A nanobody against an archaeal nucleotidyltransferase domain

The site posed a problem of mixed chemistry: greasy side chains lay among lysines and acidic residues, across helices, strands and a loop. A binder had to cover the nonpolar parts without leaving polar groups buried and unpaired. The target was an archaeal polymerase beta nucleotidyltransferase domain-containing protein, possibly just one domain of it, and the binder was a nanobody.

Target sequence: MVEEKLKQRISHDFEFIKRQVQGIILFGSYADDSYTIRSDIDICLVAGGRSVKEIFNMFLAEAVTEKYDIKIFETLPLYMKAEILENSVIIWTDNEFELSYYLYKWRRLIEDQLIIRQKLTDEF

Starting nanobody: EVQLVESGGGLVQTGDSLRLSCAASGSDIADLILAWFRQAPGKQRELVARVFPDDDPGYADFAKVRFTISRDTAKQTVYLQMSSLRPEDTAVYYCAVYAFYRLYWGQGTQVTVSS

Co-folded model of the target and the binder:
């Protein structure tokens, strides 16, 4: 109930950008219910092949910069991508199947990279 | 840790010019998205100007003709040159940069334009 109300508020606040992103993801302390009084709400926008520059241009002009800590998935280092994929809630997407497949491909890539890193570390 | 300190605000007359400065530390601004915002009493914070690393500036409609955003990477300083100031430009002006996957904000500098 509280989680659904928060998801609806986020979806409404980000309405302006839905045509420019593949997905809107809640992550961090609000996604895993560990948030504190600092109350930064962590949002990840998924470009999915759309223009990252245009996404920045759009959200910088909006009031969301006051309420949300906004990241763009494709610009993040692998460890942040992994954290988001592990502990996140999809707020909105233009296509659930396409977003899920896109995130799955990233999940597999990250897992392969972790296996390769562990193998190299063990050999040294 | 990015730190931003604005300066150059003050009381000016309608029609005056004013240059705001923002000293940045903790990151090299050459490759960052830089912005100026303002907040008038009782209003939401609004974008004034932003510039991408490729020196592609963008402005709010009220700022397009009268304001110029720029950077000096040698001094690690962001500027907002304001001209033809009007009473409606009265606000606290905030410097912002997007670094380390988030926005960082200065404390703001007051600009007051009298009629």
């Amino acid at each position: 109930m509280v989680e659904e109300k928060l998801k609806q508020r986020i979806s409404h606040d980000f309405e302006f950008i839905k045509r420019q992103v593949q997905g809107i993801i809640l992550f961090g302390s609000y996604a895993d219910d560990s948030y504190t009084i600092r109350s930064d709400i962590d949002i990840c926008l998924v470009a999915g092949g759309r223009s990252v520059k245009e996404i920045f241009n759009m959200f910088l002009a909006e009031a969301v910069t006051e309420k949300y800590d906004i990241k763009i998935f494709e610009t993040l280092p692998l460890y942040m991508k992994a954290e988001i994929l592990e502990n996140s809630v999809i707020i909105w997407t233009d296509n659930e199947f396409e977003l899920s497949y896109y995130l799955y491909k990233w999940r597999r890539l990250i897992e392969d990279q972790l296996i390769i890193r562990q193998k190299l570390t063990d050999e040294f | 840790e990015v730190q931003l300190v604005e300066s150059g605000g003050g009381l000016v007359q309608t029609g005056d010019s004013l240059r705001l400065s923002c000293a940045a530390s903790g990151s090299d601004i050459a490759d960052l998205i830089l912005a100026w915002f303002r907040q008038a009493p009782g209003k939401q914070r609004e974008l004034v100007a932003r510039v991408f690393p490729d020196d592609d500036p963008g402005y709010a409609d009220f700022a397009k003709v009268r304001f110029t955003i720029s950077r000096d990477t040698a001094k690690q300083t962001v500027y907002l040159q304001m001209s033809s100031l009007r009473p409606e430009d009265t606000a606290v002006y905030y410097c912002a940069v997007y670094a380390f996957y988030r926005l960082y904000w200065g404390q703001g500098t007051q600009v007051t334009v009298s009629s």

Structures and outcomes alike came from computation, not experiment. Numbering runs sequentially along each chain rather than by an antibody scheme. Each design was built on, and compared with, the best so far, called the working design.

The first design changed F to D at position 52 in CDR2 and Y to F at position 98 in CDR3. F52 had lain against the target's K53, F56 and N57, while Y98 met target F56 and hydrogen-bonded to the I70 backbone. Predicted affinity fell far below the working design's baseline. No reliable pose emerged; losing either the ring at 52 or the hydroxyl at 98 could have been responsible.

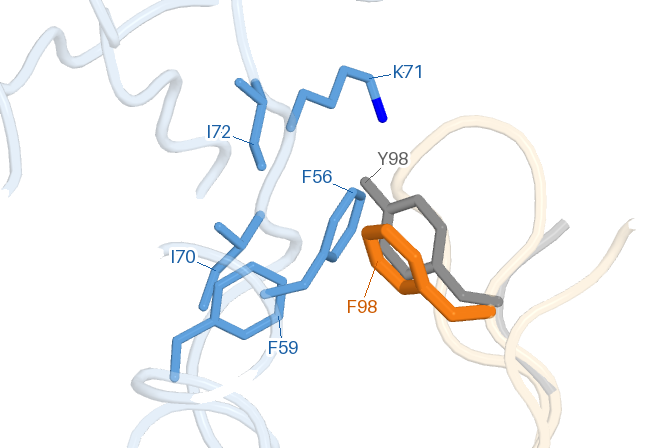
Y to F at position 98, overlaid on the earlier pose near target F56 and I70, with the old side chain gray, the new orange and target residues blue. These views use one predicted model apiece and draw its polar contacts as dashes; some don't hold up in repeat predictions, and the text doesn't count them.

Next came D to N at position 56 and Y to M at position 101. The CDR2 aspartate had formed a salt bridge with target K53; the CDR3 tyrosine rested on target K71, L76, P77 and M80, its backbone hydrogen-bonded to K71. Modelled engagement faded sharply. The placement was uncertain, plausibly because a charge pair and a broad aromatic surface went together.

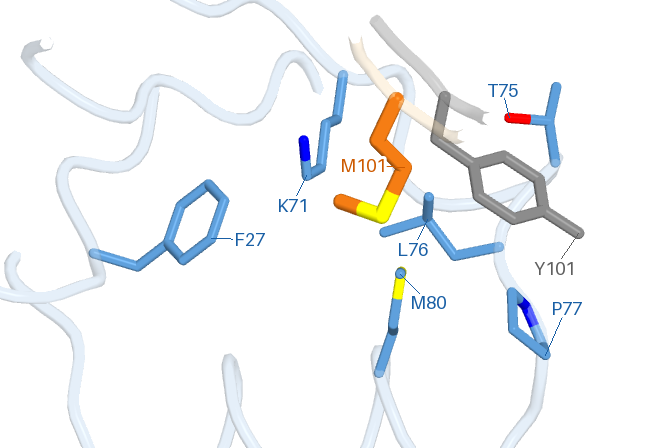
Y to M at position 101, overlaid on the earlier pose near target K71, L76, P77 and M80.

The third design changed R to N at position 50, a CDR2 residue hydrogen-bonded to target N57, and Y to F at position 101. It was predicted to be a much poorer binder. Yet N50 kept that bond and reached target L60, while F101 kept the tyrosine's contacts. Framework R45 lost its backbone hydrogen bond to target E66, but the contacts hardly explained so large a drop.

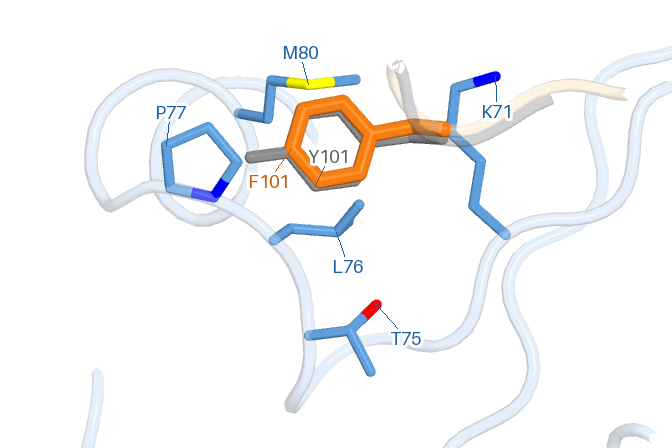
Y to F at position 101, beside target K71, L76, P77 and M80.

I to E at position 33, in CDR1, was paired with Y to T at position 98. Both original residues had touched target F56. Predicted binding trailed the working design badly, with no dependable pose. A carboxylate and a short threonine probably made poor cover for a phenyl ring.

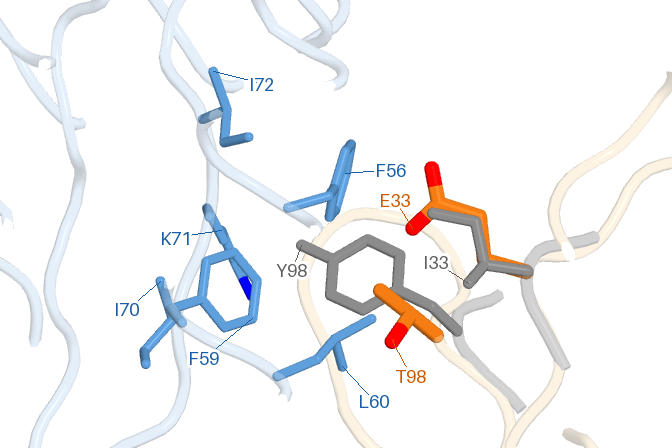
I to E at position 33 and Y to T at position 98, overlaid on the earlier pose near target F56 and I70.

Y to R at position 101 came with L to R at position 103, where the CDR3 leucine had contacted target L60 and T65. The prediction was for greatly weakened binding. The model found no convincing arrangement, perhaps because both charges were placed against largely nonpolar surface.

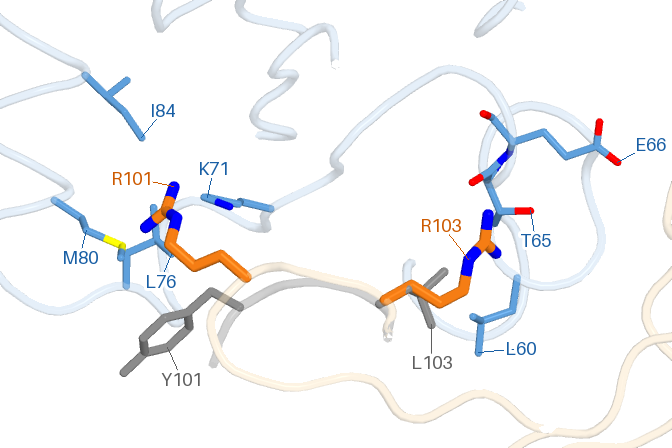
Y to R at position 101 and L to R at position 103, overlaid on the earlier pose near target L60, T65, L76 and M80.

The sixth design changed R to K at position 50 and F to K at position 52, both neighbours of target N57. This lowered predicted affinity far below baseline and left the pose unresolved. Lysine lacks both arginine's branched donors and phenylalanine's flat face, and target K53 may have repelled it.

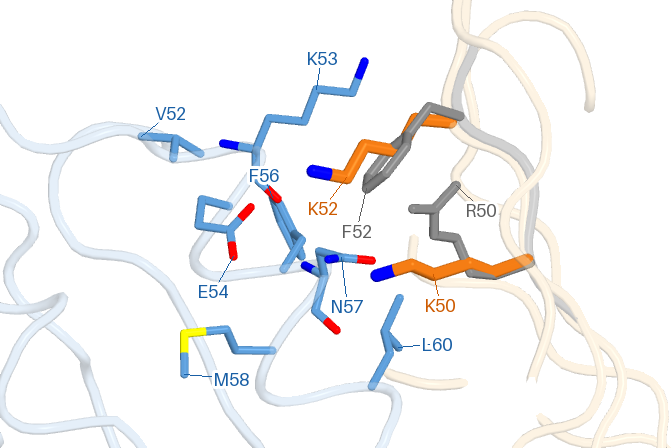
R to K at position 50 and F to K at position 52, overlaid on the earlier pose near target K53, F56 and N57.

D to G at position 54, another CDR2 salt-bridge partner of target K53, was combined with Y to F at position 98. Predicted engagement dropped steeply, and no trustworthy complex formed. Glycine could not pair with the lysine, and the hydroxyl that presumably bonded to target I70 was again missing.

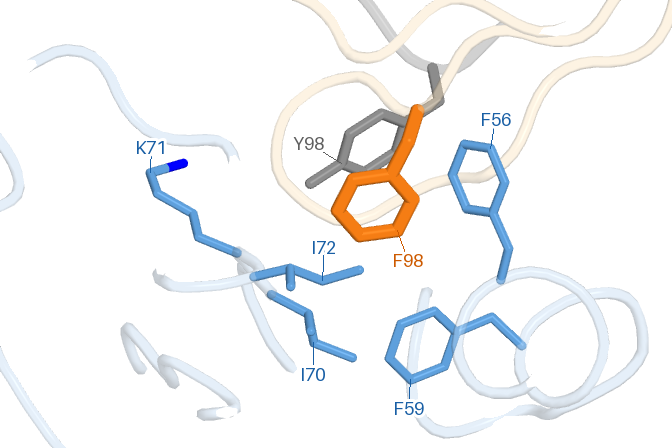
Y to F at position 98, beside target F56, F59 and I70.

Then came Y to E at position 98 and Y to H at position 101, the residues facing target F56 and the L76 patch respectively. The binder was expected to be far poorer, and its orientation was unclear. Both smaller, more polar replacements probably covered less hydrophobic surface.

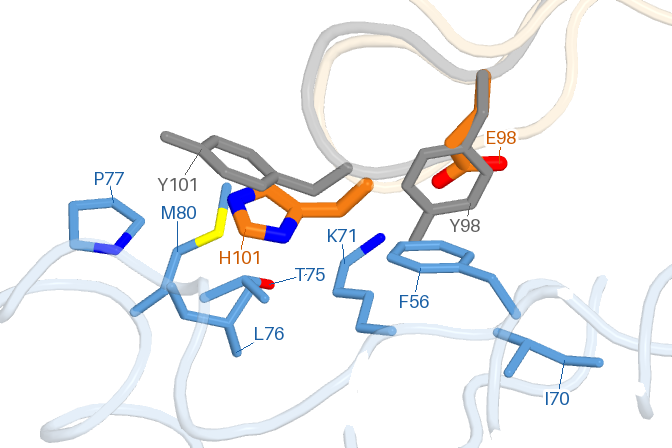
Y to E at position 98 and Y to H at position 101, overlaid on the earlier pose near target F56, I70 and L76.

The ninth design changed D to E at position 56, opposite target K53, and Y to E at position 101. Computed binding fell well behind the working design, without a settled pose. Position 56 kept its charge at greater length, while the acid at 101 seemed ill suited to target L76, P77 and M80.

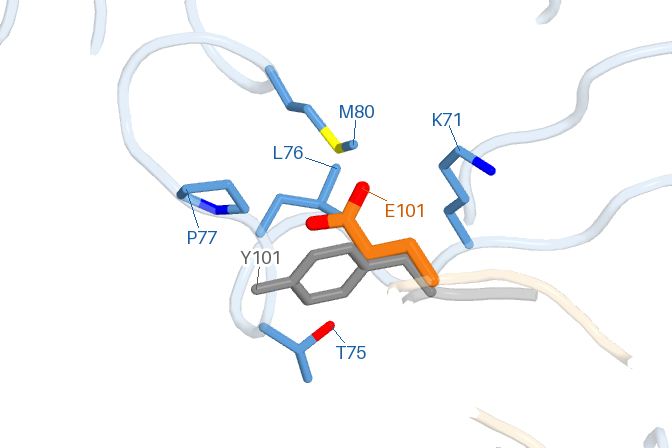
Y to E at position 101, overlaid on the earlier pose near target K71, L76, P77 and M80.

Y to R at position 101 and R to Y at position 102 swapped two CDR3 neighbours; the arginine had only grazed target D69 and K71. Binding was predicted to be much weaker. No firm placement appeared, suggesting that a ring next door could not stand in for Y101.

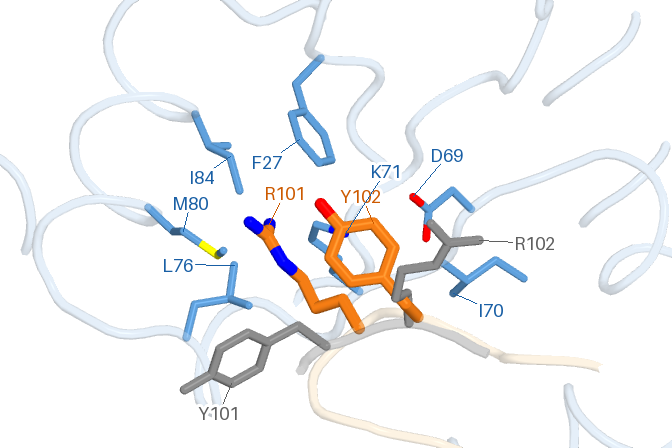
Y to R at position 101 and R to Y at position 102, overlaid on the earlier pose near target D69, K71 and L76.

The eleventh design changed F to Q at position 100, which had no steady target contact, and L to M at position 103, on target L60 and T65. This raised predicted affinity above baseline, and it became the working design. Q100 stayed off the target, M103 kept L60, and the binder's W105 now met T65. Flexible methionine may have let this edge repack, though neither change was tested alone.

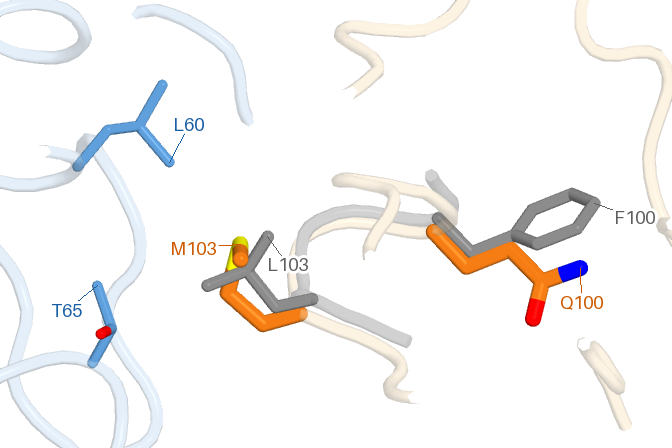
F to Q at position 100 and L to M at position 103, with target L60 and T65.

With those carried forward, the next changes were I to T at position 33, against target F56, and Y to W at position 101, against the L76 patch. Modelled engagement largely faded, leaving no credible pose. Threonine offered less nonpolar surface, and the indole may have fitted awkwardly.

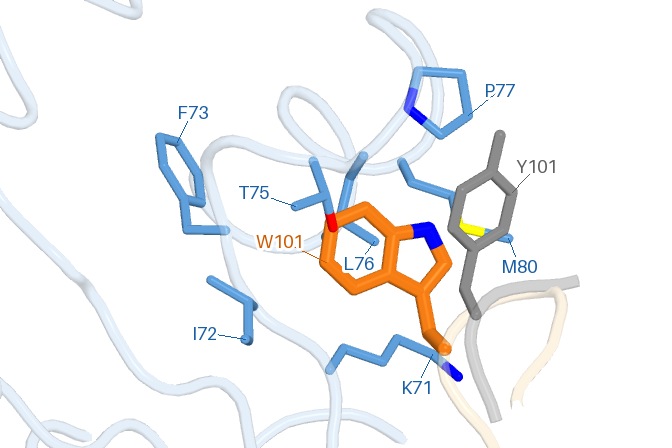
Y to W at position 101, overlaid on the earlier pose near target K71, L76, P77 and M80.

F to S at position 52 accompanied Y to W at position 98. Both rings had touched target F56, and Y98 now reached F59 too. The prediction was a far poorer binder with an uncertain placement. Serine gave up bulk, and tryptophan probably could not reproduce the bond to target I70.

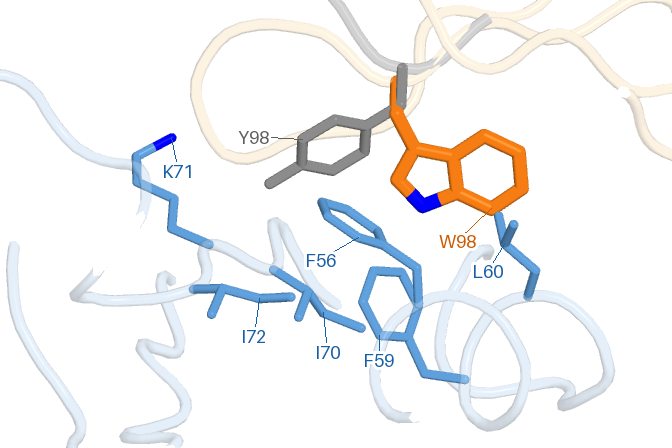
Y to W at position 98, overlaid on the earlier pose near target F56, F59 and I70.

The fourteenth design changed F to R at position 52, beside target K53, and Y to F at position 101, beside target L76. Predicted binding lagged far behind the working design. F101 had earlier retained its contacts, so the absence of a clear pose may have owed more to arginine facing a lysine.

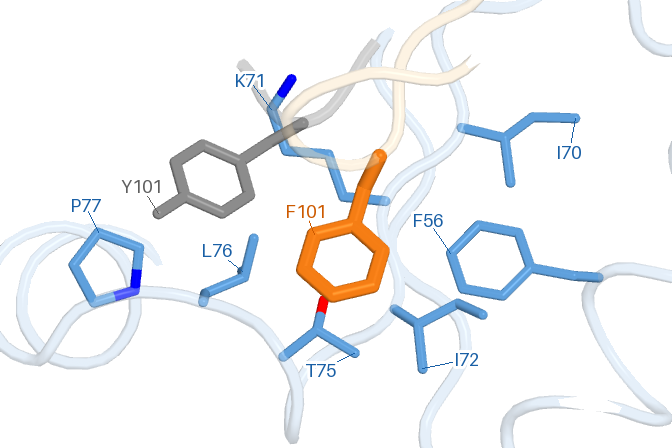
Y to F at position 101, overlaid on the earlier pose near target K71, L76 and P77.

R to Y at position 50 was joined by R to S at position 102. R50 had bonded to target N57, and R102 by now formed a salt bridge with target D69. Predicted binding weakened greatly, with no well-defined complex. Losing either polar link could have contributed.

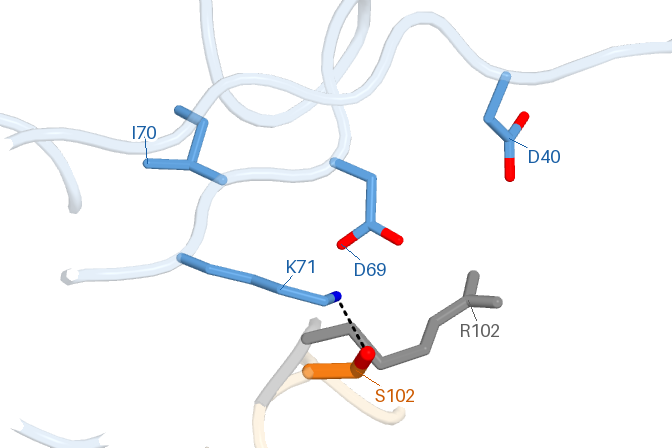
R to S at position 102, near target D69 and K71.

Next were I to L at position 33, on target F56, and R to K at position 102, opposite target D69. Computed affinity sank far below baseline, and the pose was unreliable. Both changes preserved chemical class, so side-chain shape may have mattered.

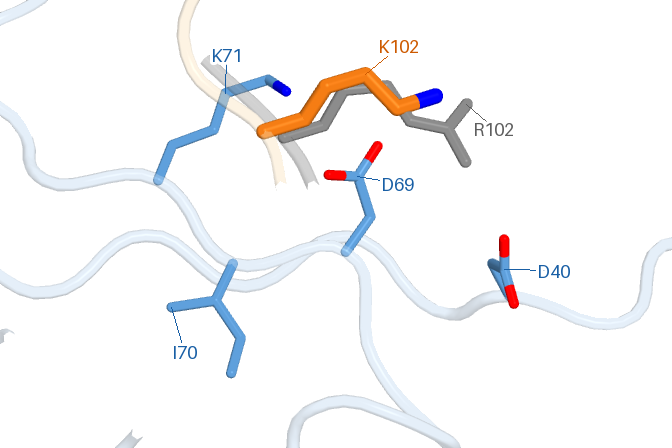
R to K at position 102, near target D69 and K71.

L to D at position 32 came with L to A at position 34. Neither CDR1 leucine had made steady target contact. Predicted engagement intensified, and this became the working design. The new residues also stayed clear, but the binder's I33, between them, now reached target L60 as well as F56. The loop may have settled differently, through either change or both.

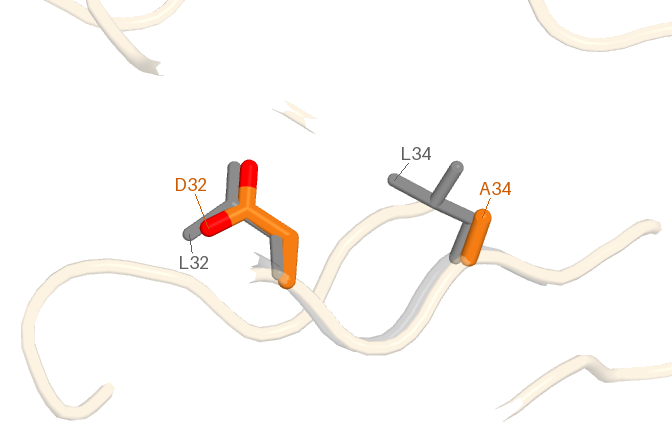
L to D at position 32 and L to A at position 34, with no target residue close enough to draw.

On that background came D to T at position 56, the partner of target K53, and Y to L at position 101, which lay on target L76, P77 and M80. The binder was predicted to be much poorer, with no secure pose. Surrendering both charge and ring was the likely cause.

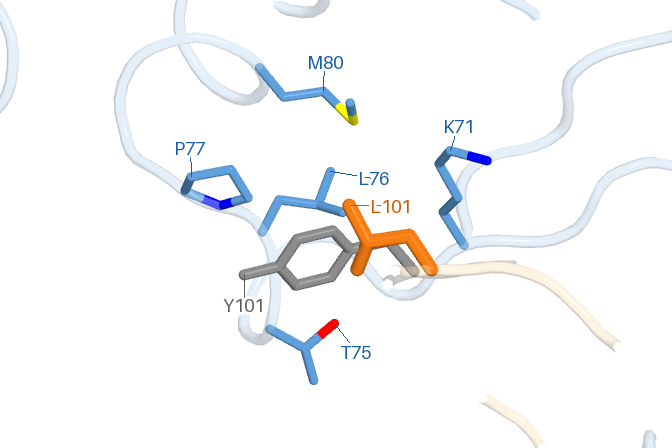
Y to L at position 101, overlaid on the earlier pose near target L76, P77 and M80.

The best design overall was the seventeenth, carrying D32, A34, Q100 and M103. It was predicted to bind far better than the start, with a confidently modelled interface.

Final sequence: EVQLVESGGGLVQTGDSLRLSCAASGSDIADDIAAWFRQAPGKQRELVARVFPDDDPGYADFAKVRFTISRDTAKQTVYLQMSSLRPEDTAVYYCAVYAQYRMYWGQGTQVTVSS

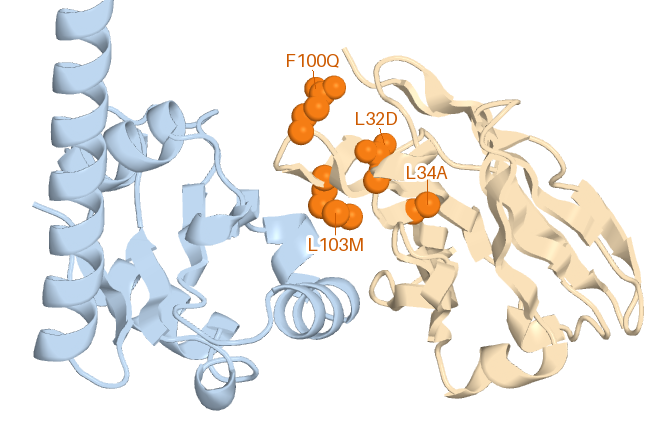
The final complex, target pale blue and binder pale orange, with side chains that differ from the start as orange spheres.

The predictions favored nonpolar cover for the target's F56, F59 and L60, shared among the binder's I33, F52, Y98 and M103, with Y98 also bonding to the target's I70 backbone. They favored Y101 over target L76, P77 and M80, aspartates at 54 and 56 for target K53, and arginines at 50 and 102 toward target N57 and D69. Framework R45 and L47 lay against target E66 and A61, but were never varied.

Because changes always came in pairs, these preferences remained inferences. The predictions argued against putting charge on the nonpolar patches, removing the acids near target K53, or replacing the contacting aromatics, even conservatively. Both gains came from changes in or beside the contact loops that left those residues intact.